# Designing a minibinder for a Sphingomonadales response regulator receiver domain

The target is a response regulator receiver domain-containing protein from Sphingomonadales.

Target sequence: MQTFLILEDEPLIAMDLKMAFEDAGYAAVTTIDNSEAISCIEQSNIEGAILDVSLGGGETCRKTADCLSERKIPFILHTGDLDRVGESLRAIDAPVIAKPRPADDVIAALLTLLGSTKPPVETH

Starting binder sequence: NEEEEILEQLQIFDRMARKIKRGGDPERLRELKELMREYIDQLPPEQKEYFREKFRKILKKLA

Computed backbone of the complex, before any changes:
Amino acid sequence: MQTFLILEDEPLIAMDLKMAFEDAGYAAVTTIDNSEAISCIEQSNIEGAILDVSLGGGETCRKTADCLSERKIPFILHTGDLDRVGESLRAIDAPVIAKPRPADDVIAALLTLLGSTKPPVETH
Amino acid sequence: NEEEEILEQLQIFDRMARKIKRGGDPERLRELKELMREYIDQLPPEQKEYFREKFRKILKKLA
């Protein structure tokens, strides 16, 4: 079963996304900060991620995004503050989705990204 | 605006709770109620009781 990472410090938004993954037949792990997210990436087979840009304490998801990029794990940025993406996450090559957005649409964007990053298979 | 943000969380709760109830998953509904209650309990004292009452009204309609 494919497992996805959610980095989101608002618990209801995190559960909304988790439910959307589970309803689509996937597993999801919710995390609230960079340290927890990075530990999850190191300890599990994470196939993709949704990252809230702005975290508690004035932190951004930068550390988690860098960790995912090093491992070539696709992710999308999920933010209420597009200006902060340009300021803090410069040079991150990931799709950006503005809040609010239905959780089903957010996970669909990630799943589409996964489909476009998989190597072609010999099938017809 | 902190108040707008809290109202958004209540709207998310309401939508999710109705979806879960339609799906017949009482364990997930209980988990969701606990998350919202904990969120409200962390609010500043001047807002806490006001949003507890709004939450209670949503729960009443949900029953």
């Amino acid at each position: 079963m494919q497992t996805f990472l959610i980095l989101e410090d608002e618990p209801l938004i995190a559960m909304d996304l988790k439910m959307a993954f589970e309803d689509a037949g996937y597993a999801a792990v919710t995390t609230i900060d960079n340290s927890e997210a990075i530990s999850c990436i190191e300890q599990s087979n994470i196939e993709g991620a949704i990252l809230d840009v702005s975290l508690g304490g004035g932190e951004t998801c930068r550390k988690t995004a860098d960790c995912l990029s090093e491992r070539k794990i696709p992710f999308i940025l999920h933010t209420g503050d597009l200006d902060r993406v340009g300021e803090s996450l410069r040079a991150i090559d990931a799709p950006v989705i503005a809040k609010p957005r239905p959780a089903d649409d957010v996970i669909a964007a990630l799943l589409t990204l996964l489909g476009s990053t998989k190597p072609p298979v010999e099938t017809h | 605006n902190e108040e707008e943000e809290i109202l958004e969380q209540l709207q998310i709760f309401d939508r999710m709770a109705r979806k879960i109830k339609r799906g017949g998953d009482p364990e997930r509904l209980r988990e969701l109620k606990e998350l919202m209650r904990e969120y409200i309990d962390q609010l500043p004292p001047e807002q806490k009781e006001y949003f507890r009452e709004k939450f209670r009204k949503i729960l009443k309609k949900l029953a």

Every structure and binding outcome here is a computed prediction, with no measured affinity behind it.

## Helix 1 along the target's surface

The first candidate is E5N+I20L. In the starting binder, which serves as the template, E5 lies near the like-charged target E10, and I20 rests on target M19. Predicted affinity is about the same, so the template stays. N5 makes no steady contact, L20 still meets target M19, and binder M16 loses touch with target L12. Leucine seems a fair substitute here, and relieving the charge clash brings no evident gain, although the changes could offset each other.

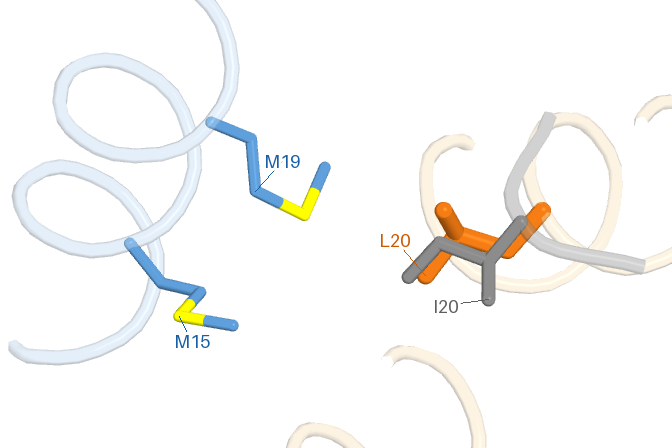
I20L beside target M15 and M19, with the old side chain in gray, the new one in orange and target residues in blue. Each close-up shows one of several predicted models, with close polar atoms joined by dashes; only those that persist from model to model count as bonds in the text.

Next comes M16L+R37A. Binder M16 lies across target L12, M15, D16 and M19, while R37, on helix 2, has no steady target contact. This candidate is predicted to bind more tightly and becomes the template. L16 keeps target M15, D16 and M19 but no longer reaches L12, binder R28 leaves target M15, and A37 stays clear of the target. Leucine is less flexible than methionine and favors helices, so it may fill this spot at a lower cost in freedom of motion. R37A could also contribute.

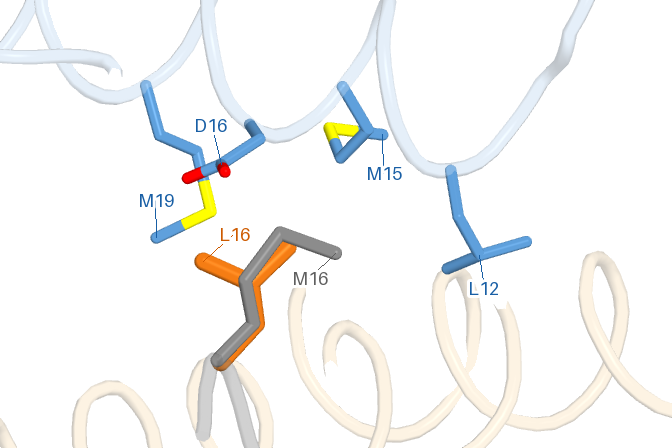
M16L among target L12, M15, D16 and M19.

In Q9H+R15K, the outgoing binder Q9 sits against target L12 and hydrogen-bonds to its backbone, and R15 forms a salt bridge with target D16. The pair is predicted to boost binding, and both changes are carried forward. H9 hydrogen-bonds to target E10 and lies against E10 and L12, while K15 preserves the bridge. Binder E8 also gains contact with target P100, and R28 with target M19. Histidine's ability to pair a hydrogen bond with ring packing is a plausible reason, but the credit cannot be divided.

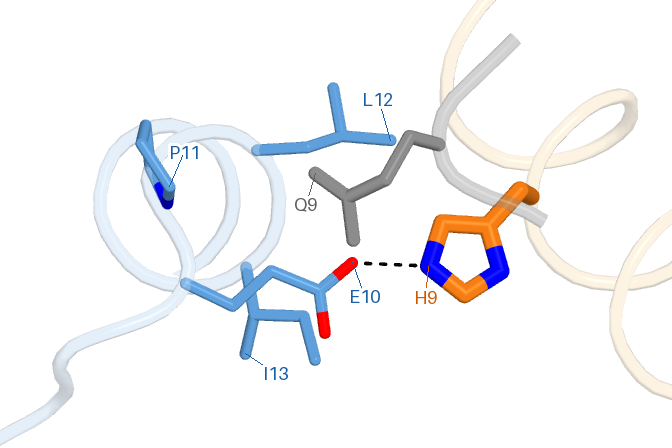
Q9H near target E10, P11, L12 and I13.

L16V+R22E alters binder L16, which covers target M15, D16 and M19, and R22, which has no steady partner. Predicted affinity is lower, and the template is kept. V16 touches the same residues and E22 has no steady partner either, but binder I20 loses target M19. Valine is shorter and less comfortable in a helix, which may loosen the fit. R22E also makes the binder more negative against an acidic target.

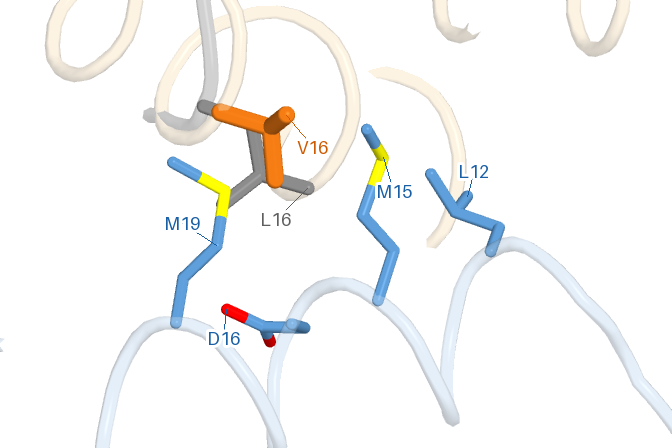
L16V with target L12, M15, D16 and M19.

With E8D+F13I, the residues replaced are binder E8, which leans on target P100, and F13, which touches target L12. The candidate is less likely to bind, by the model, and is set aside. D8 and I13 keep those partners, and binder K19 adds packing against target D23, so the contacts do not explain the drop. Both new side chains are smaller and may cover less surface.

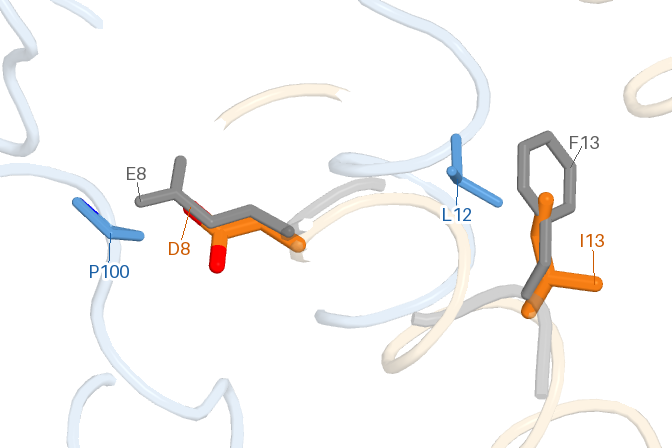
E8D+F13I beside target P100 and L12.

## The surface around target P11 and L12

R22E+L35F combines the charge reversal at binder R22, which has no steady contact, with a change to L35, which sits on target P11 from helix 2. It is predicted to bind far more weakly, and neither change is kept. E22 remains without a partner, while F35 touches target P11 and M15. Elsewhere, binder K19 bridges to target D104, R28 bridges to target D23, and E5 comes near the like-charged target E10. The bulky ring may push the binder into a shifted position, though R22E may share the blame. Extra contacts need not mean a better fit.

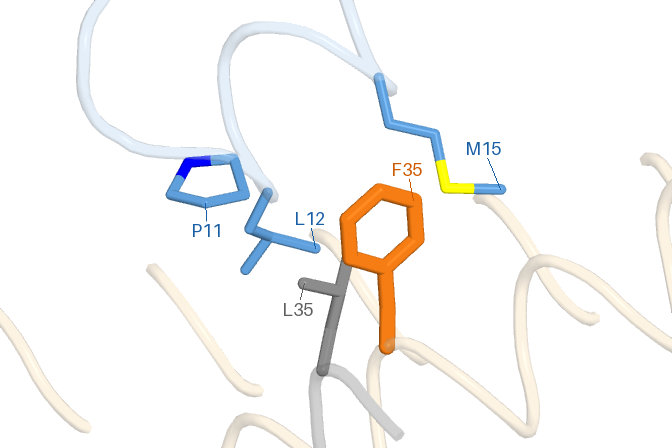
L35F against target P11, L12 and M15.

I12L+F13Q changes neighbors on helix 1: binder I12 contacts target L12 and D16, and F13 also meets target L12. Predicted affinity falls sharply, so the template stands. The model cannot place this candidate with confidence, leaving no new contacts to read. Reshaping one hydrophobic side chain and making the next polar may spoil the cover over target L12, but either change could be responsible.

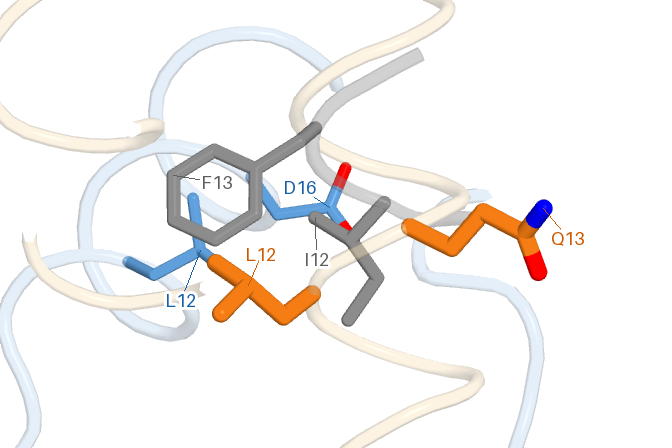
I12L+F13Q near target L12 and D16, with the candidate overlaid on the template's pose.

L35Q is a single change to the binder leucine resting on target P11. It is predicted to be severely damaging and is dropped. Again no reliable binding arrangement emerges. Glutamine is similar in size to leucine but polar, and a proline ring offers its amide nothing to hydrogen-bond with. Position 35 therefore appears to need a hydrophobic side chain.

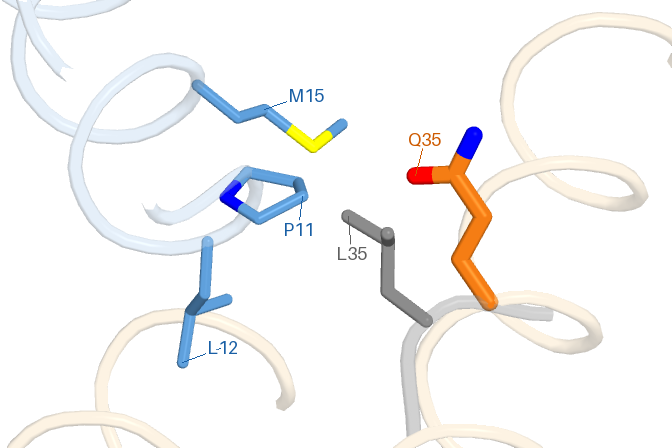
L35Q by target P11, L12 and M15, with the candidate superimposed on the template's pose.

## The stretch from target M15 to D23

K15E reverses the charge of the binder lysine that pairs with target D16. By the model, the candidate is much less likely to bind, and K15 stays. E15 now puts a negative charge beside target D16, and a new bridge from binder K19 to target D104 does not compensate. Since this change comes alone, trading attraction for repulsion is the likely cause. It also fits that both arginine and lysine form the bridge from this position.

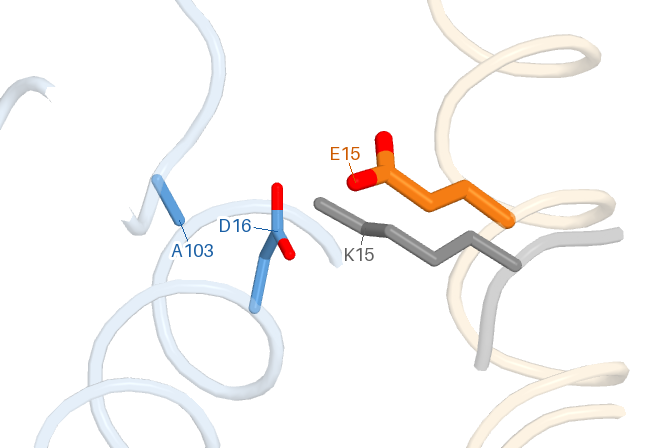
K15E near target D16 and A103.

L16M+K19R restores methionine in place of binder L16, which contacts target M15, D16 and M19. It also replaces K19, which lies on target M19 and bridges to D23. Predicted affinity is much lower, and the template is unchanged. M16 regains target L12, and R19 adds target A20 and a bridge to D104 to the old contacts. Binder R28 gains a bridge to target D23, and L35 reaches target M15. However, binder H9 loses its hydrogen bond to target E10, I20 leaves target M19, and E5 approaches target E10. The longer side chains may settle the binder differently, at the expense of contacts that matter more.

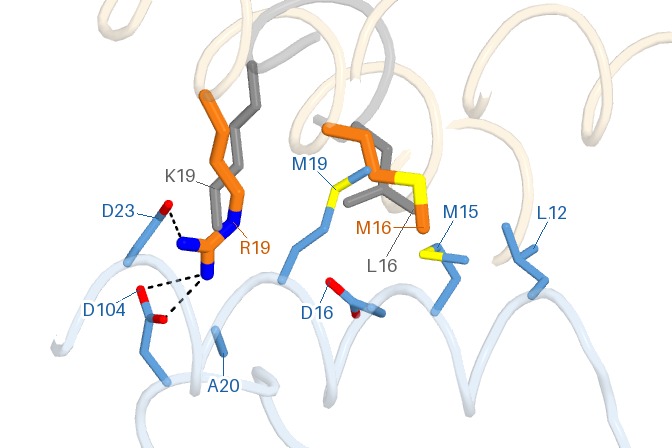
L16M+K19R among target L12, M15, D16, M19, A20, D23 and D104.

I20E+L32Q involves both helices, with binder I20 resting on target M19 and L32 on target M15. The changes are predicted to diminish binding greatly and are not kept. The candidate has no dependable modelled position on the target. Charged and polar groups are probably poor partners for these exposed methionines, though the pair does not reveal which change costs more.

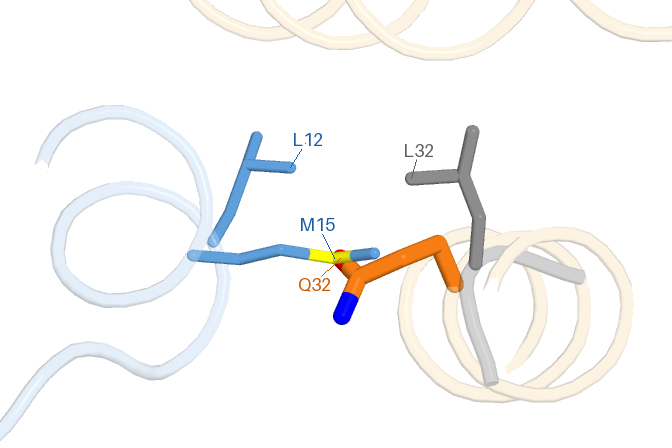
L32Q near target L12 and M15, with the candidate laid over the template's pose.

I20W changes only the binder isoleucine on target M19. This candidate is predicted to bind much more weakly, so I20 remains. W20 spans target M15 and M19, binder I12 gains target I13, and L35 gains target M15. Meanwhile binder L16 loses target D16, and K19 loses target M19. Given that leucine seemed acceptable here, the likely problem is size, with the large ring displacing its neighbors.

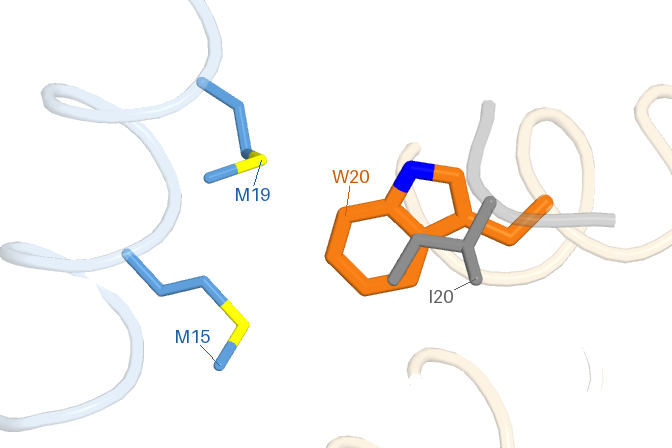
I20W over target M15 and M19.

## Where the two helices meet the target

L35I swaps the binder leucine on target P11 for its isomer. The change is predicted to be advantageous, and this candidate becomes the template. I35 retains target P11 and also reaches L12. Isoleucine branches closer to the backbone, which probably lets the same hydrophobic volume fit against both residues. Read alongside the glutamine and phenylalanine candidates, this suggests a site that favors a compact, nonpolar side chain.

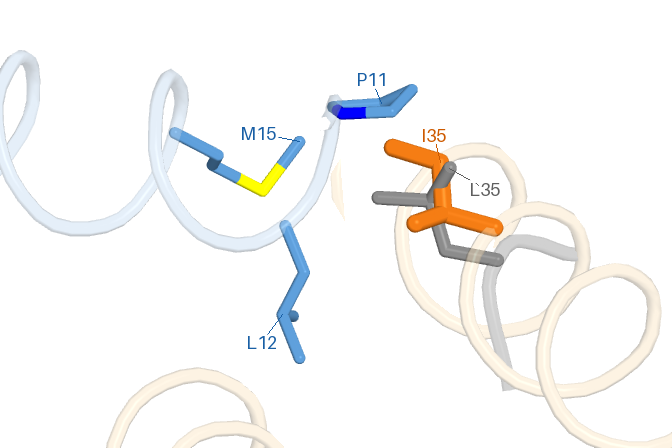
L35I against target P11, L12 and M15.

In L16W+E31G, binder L16 starts out on target M15, D16 and M19, and E31 lies against target M15. Predicted affinity drops steeply, and the template is retained. W16 hydrogen-bonds to target D16 and touches D16 and M19, but neither it nor G31 holds target M15. Binder K19 and R28 both leave target M19, R28 moves away from the like-charged target K18, and binder H9 and I12 gain target I13. Tryptophan may be too large for the site, while glycine removes a packing side chain and can weaken a helix.

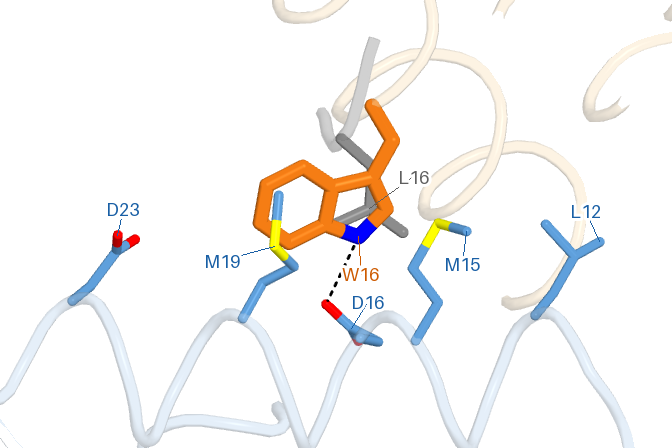
L16W among target L12, M15, D16, M19 and D23.

## Target P100 and the adjoining surface

E8N+I40M replaces binder E8, which lies on target P100, and I40, which has no steady target contact. The pair is predicted to be tolerated, with essentially unchanged affinity, and the template stays. N8 only grazes target P100, and M40 makes no steady contact. The P100 contact thus seems to contribute little, hinting that the earlier drop with E8D+F13I may owe more to F13I.

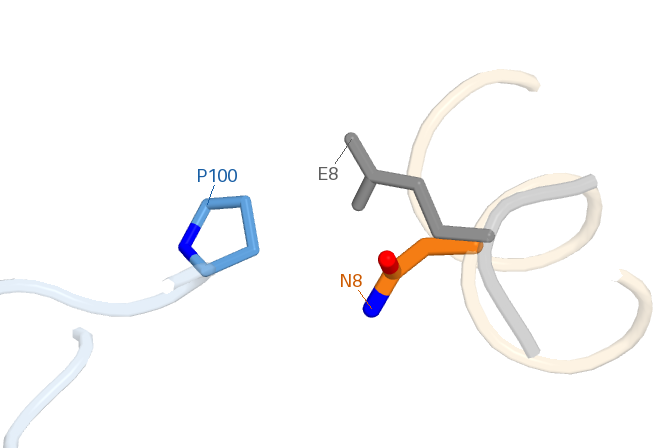
E8N beside target P100.

E8Q+I12R changes that same binder E8 on target P100, together with I12, which covers target L12 and D16. The model finds this candidate far less likely to bind, and it is not adopted. Q8 has no steady contact, while R12 touches target L12 and I13 and bridges to D16. Binder L16 loses target M15, and R28 moves away from target K18. Because loosening the P100 contact seemed harmless before, I12R is the stronger suspect. A salt bridge may not repay the cost of forcing a long, charged side chain into a mostly hydrophobic spot.

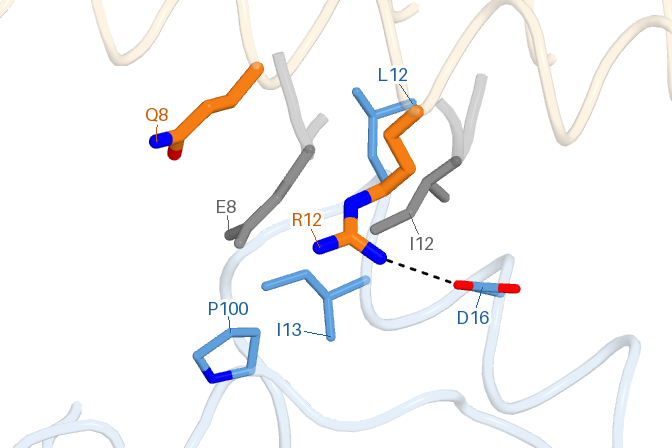
E8Q+I12R near target L12, I13, D16 and P100.

## What this target wants from a binder

The best design carries Q9H+R15K+M16L+L35I+R37A. It is predicted to bind far more tightly than the starting binder, with a confidently modelled interface.

Final binder sequence: NEEEEILEHLQIFDKLARKIKRGGDPERLRELKEIMAEYIDQLPPEQKEYFREKFRKILKKLA

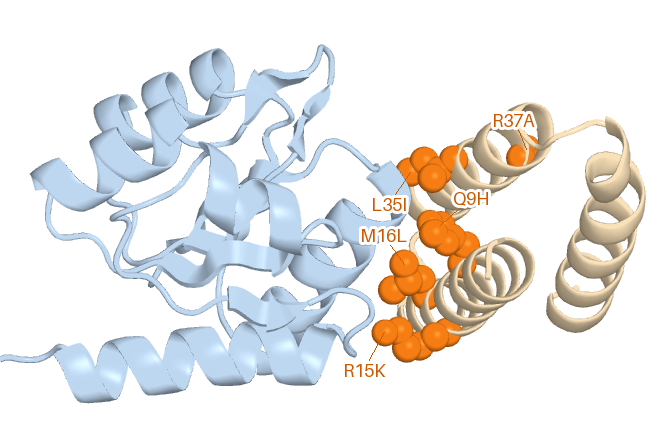
The whole final complex, with the target in pale blue, the binder in pale orange and side chains that differ from the start as orange spheres.

The predictions favor medium-sized aliphatic side chains over the hydrophobic surface formed by target P11, L12, M15 and M19. Binder I12, L16 and I20 supply them from helix 1, and L32 and I35 from helix 2. Single changes support isoleucine at binder position 35 and argue against tryptophan at 20. The preferences at 12, 16 and 32, and for keeping F13, rest on paired changes and are less certain.

Around that core, the predictions favor partners for the target's acidic residues. The clearest is a positive charge at binder position 15, facing target D16. The best design also pairs binder H9 with target E10, K19 with target D23, and R28 with target E22. Binder positions 5, 8 and 40 appear more forgiving.

The changes to avoid, by these predictions, are polar or charged side chains in the hydrophobic core, large aromatic rings at binder positions 16, 20 or 35, and a negative charge facing target D16. Added contacts deserve caution when they displace existing ones, since the designs with the highest predicted affinity come from modest changes that preserve the core's fit.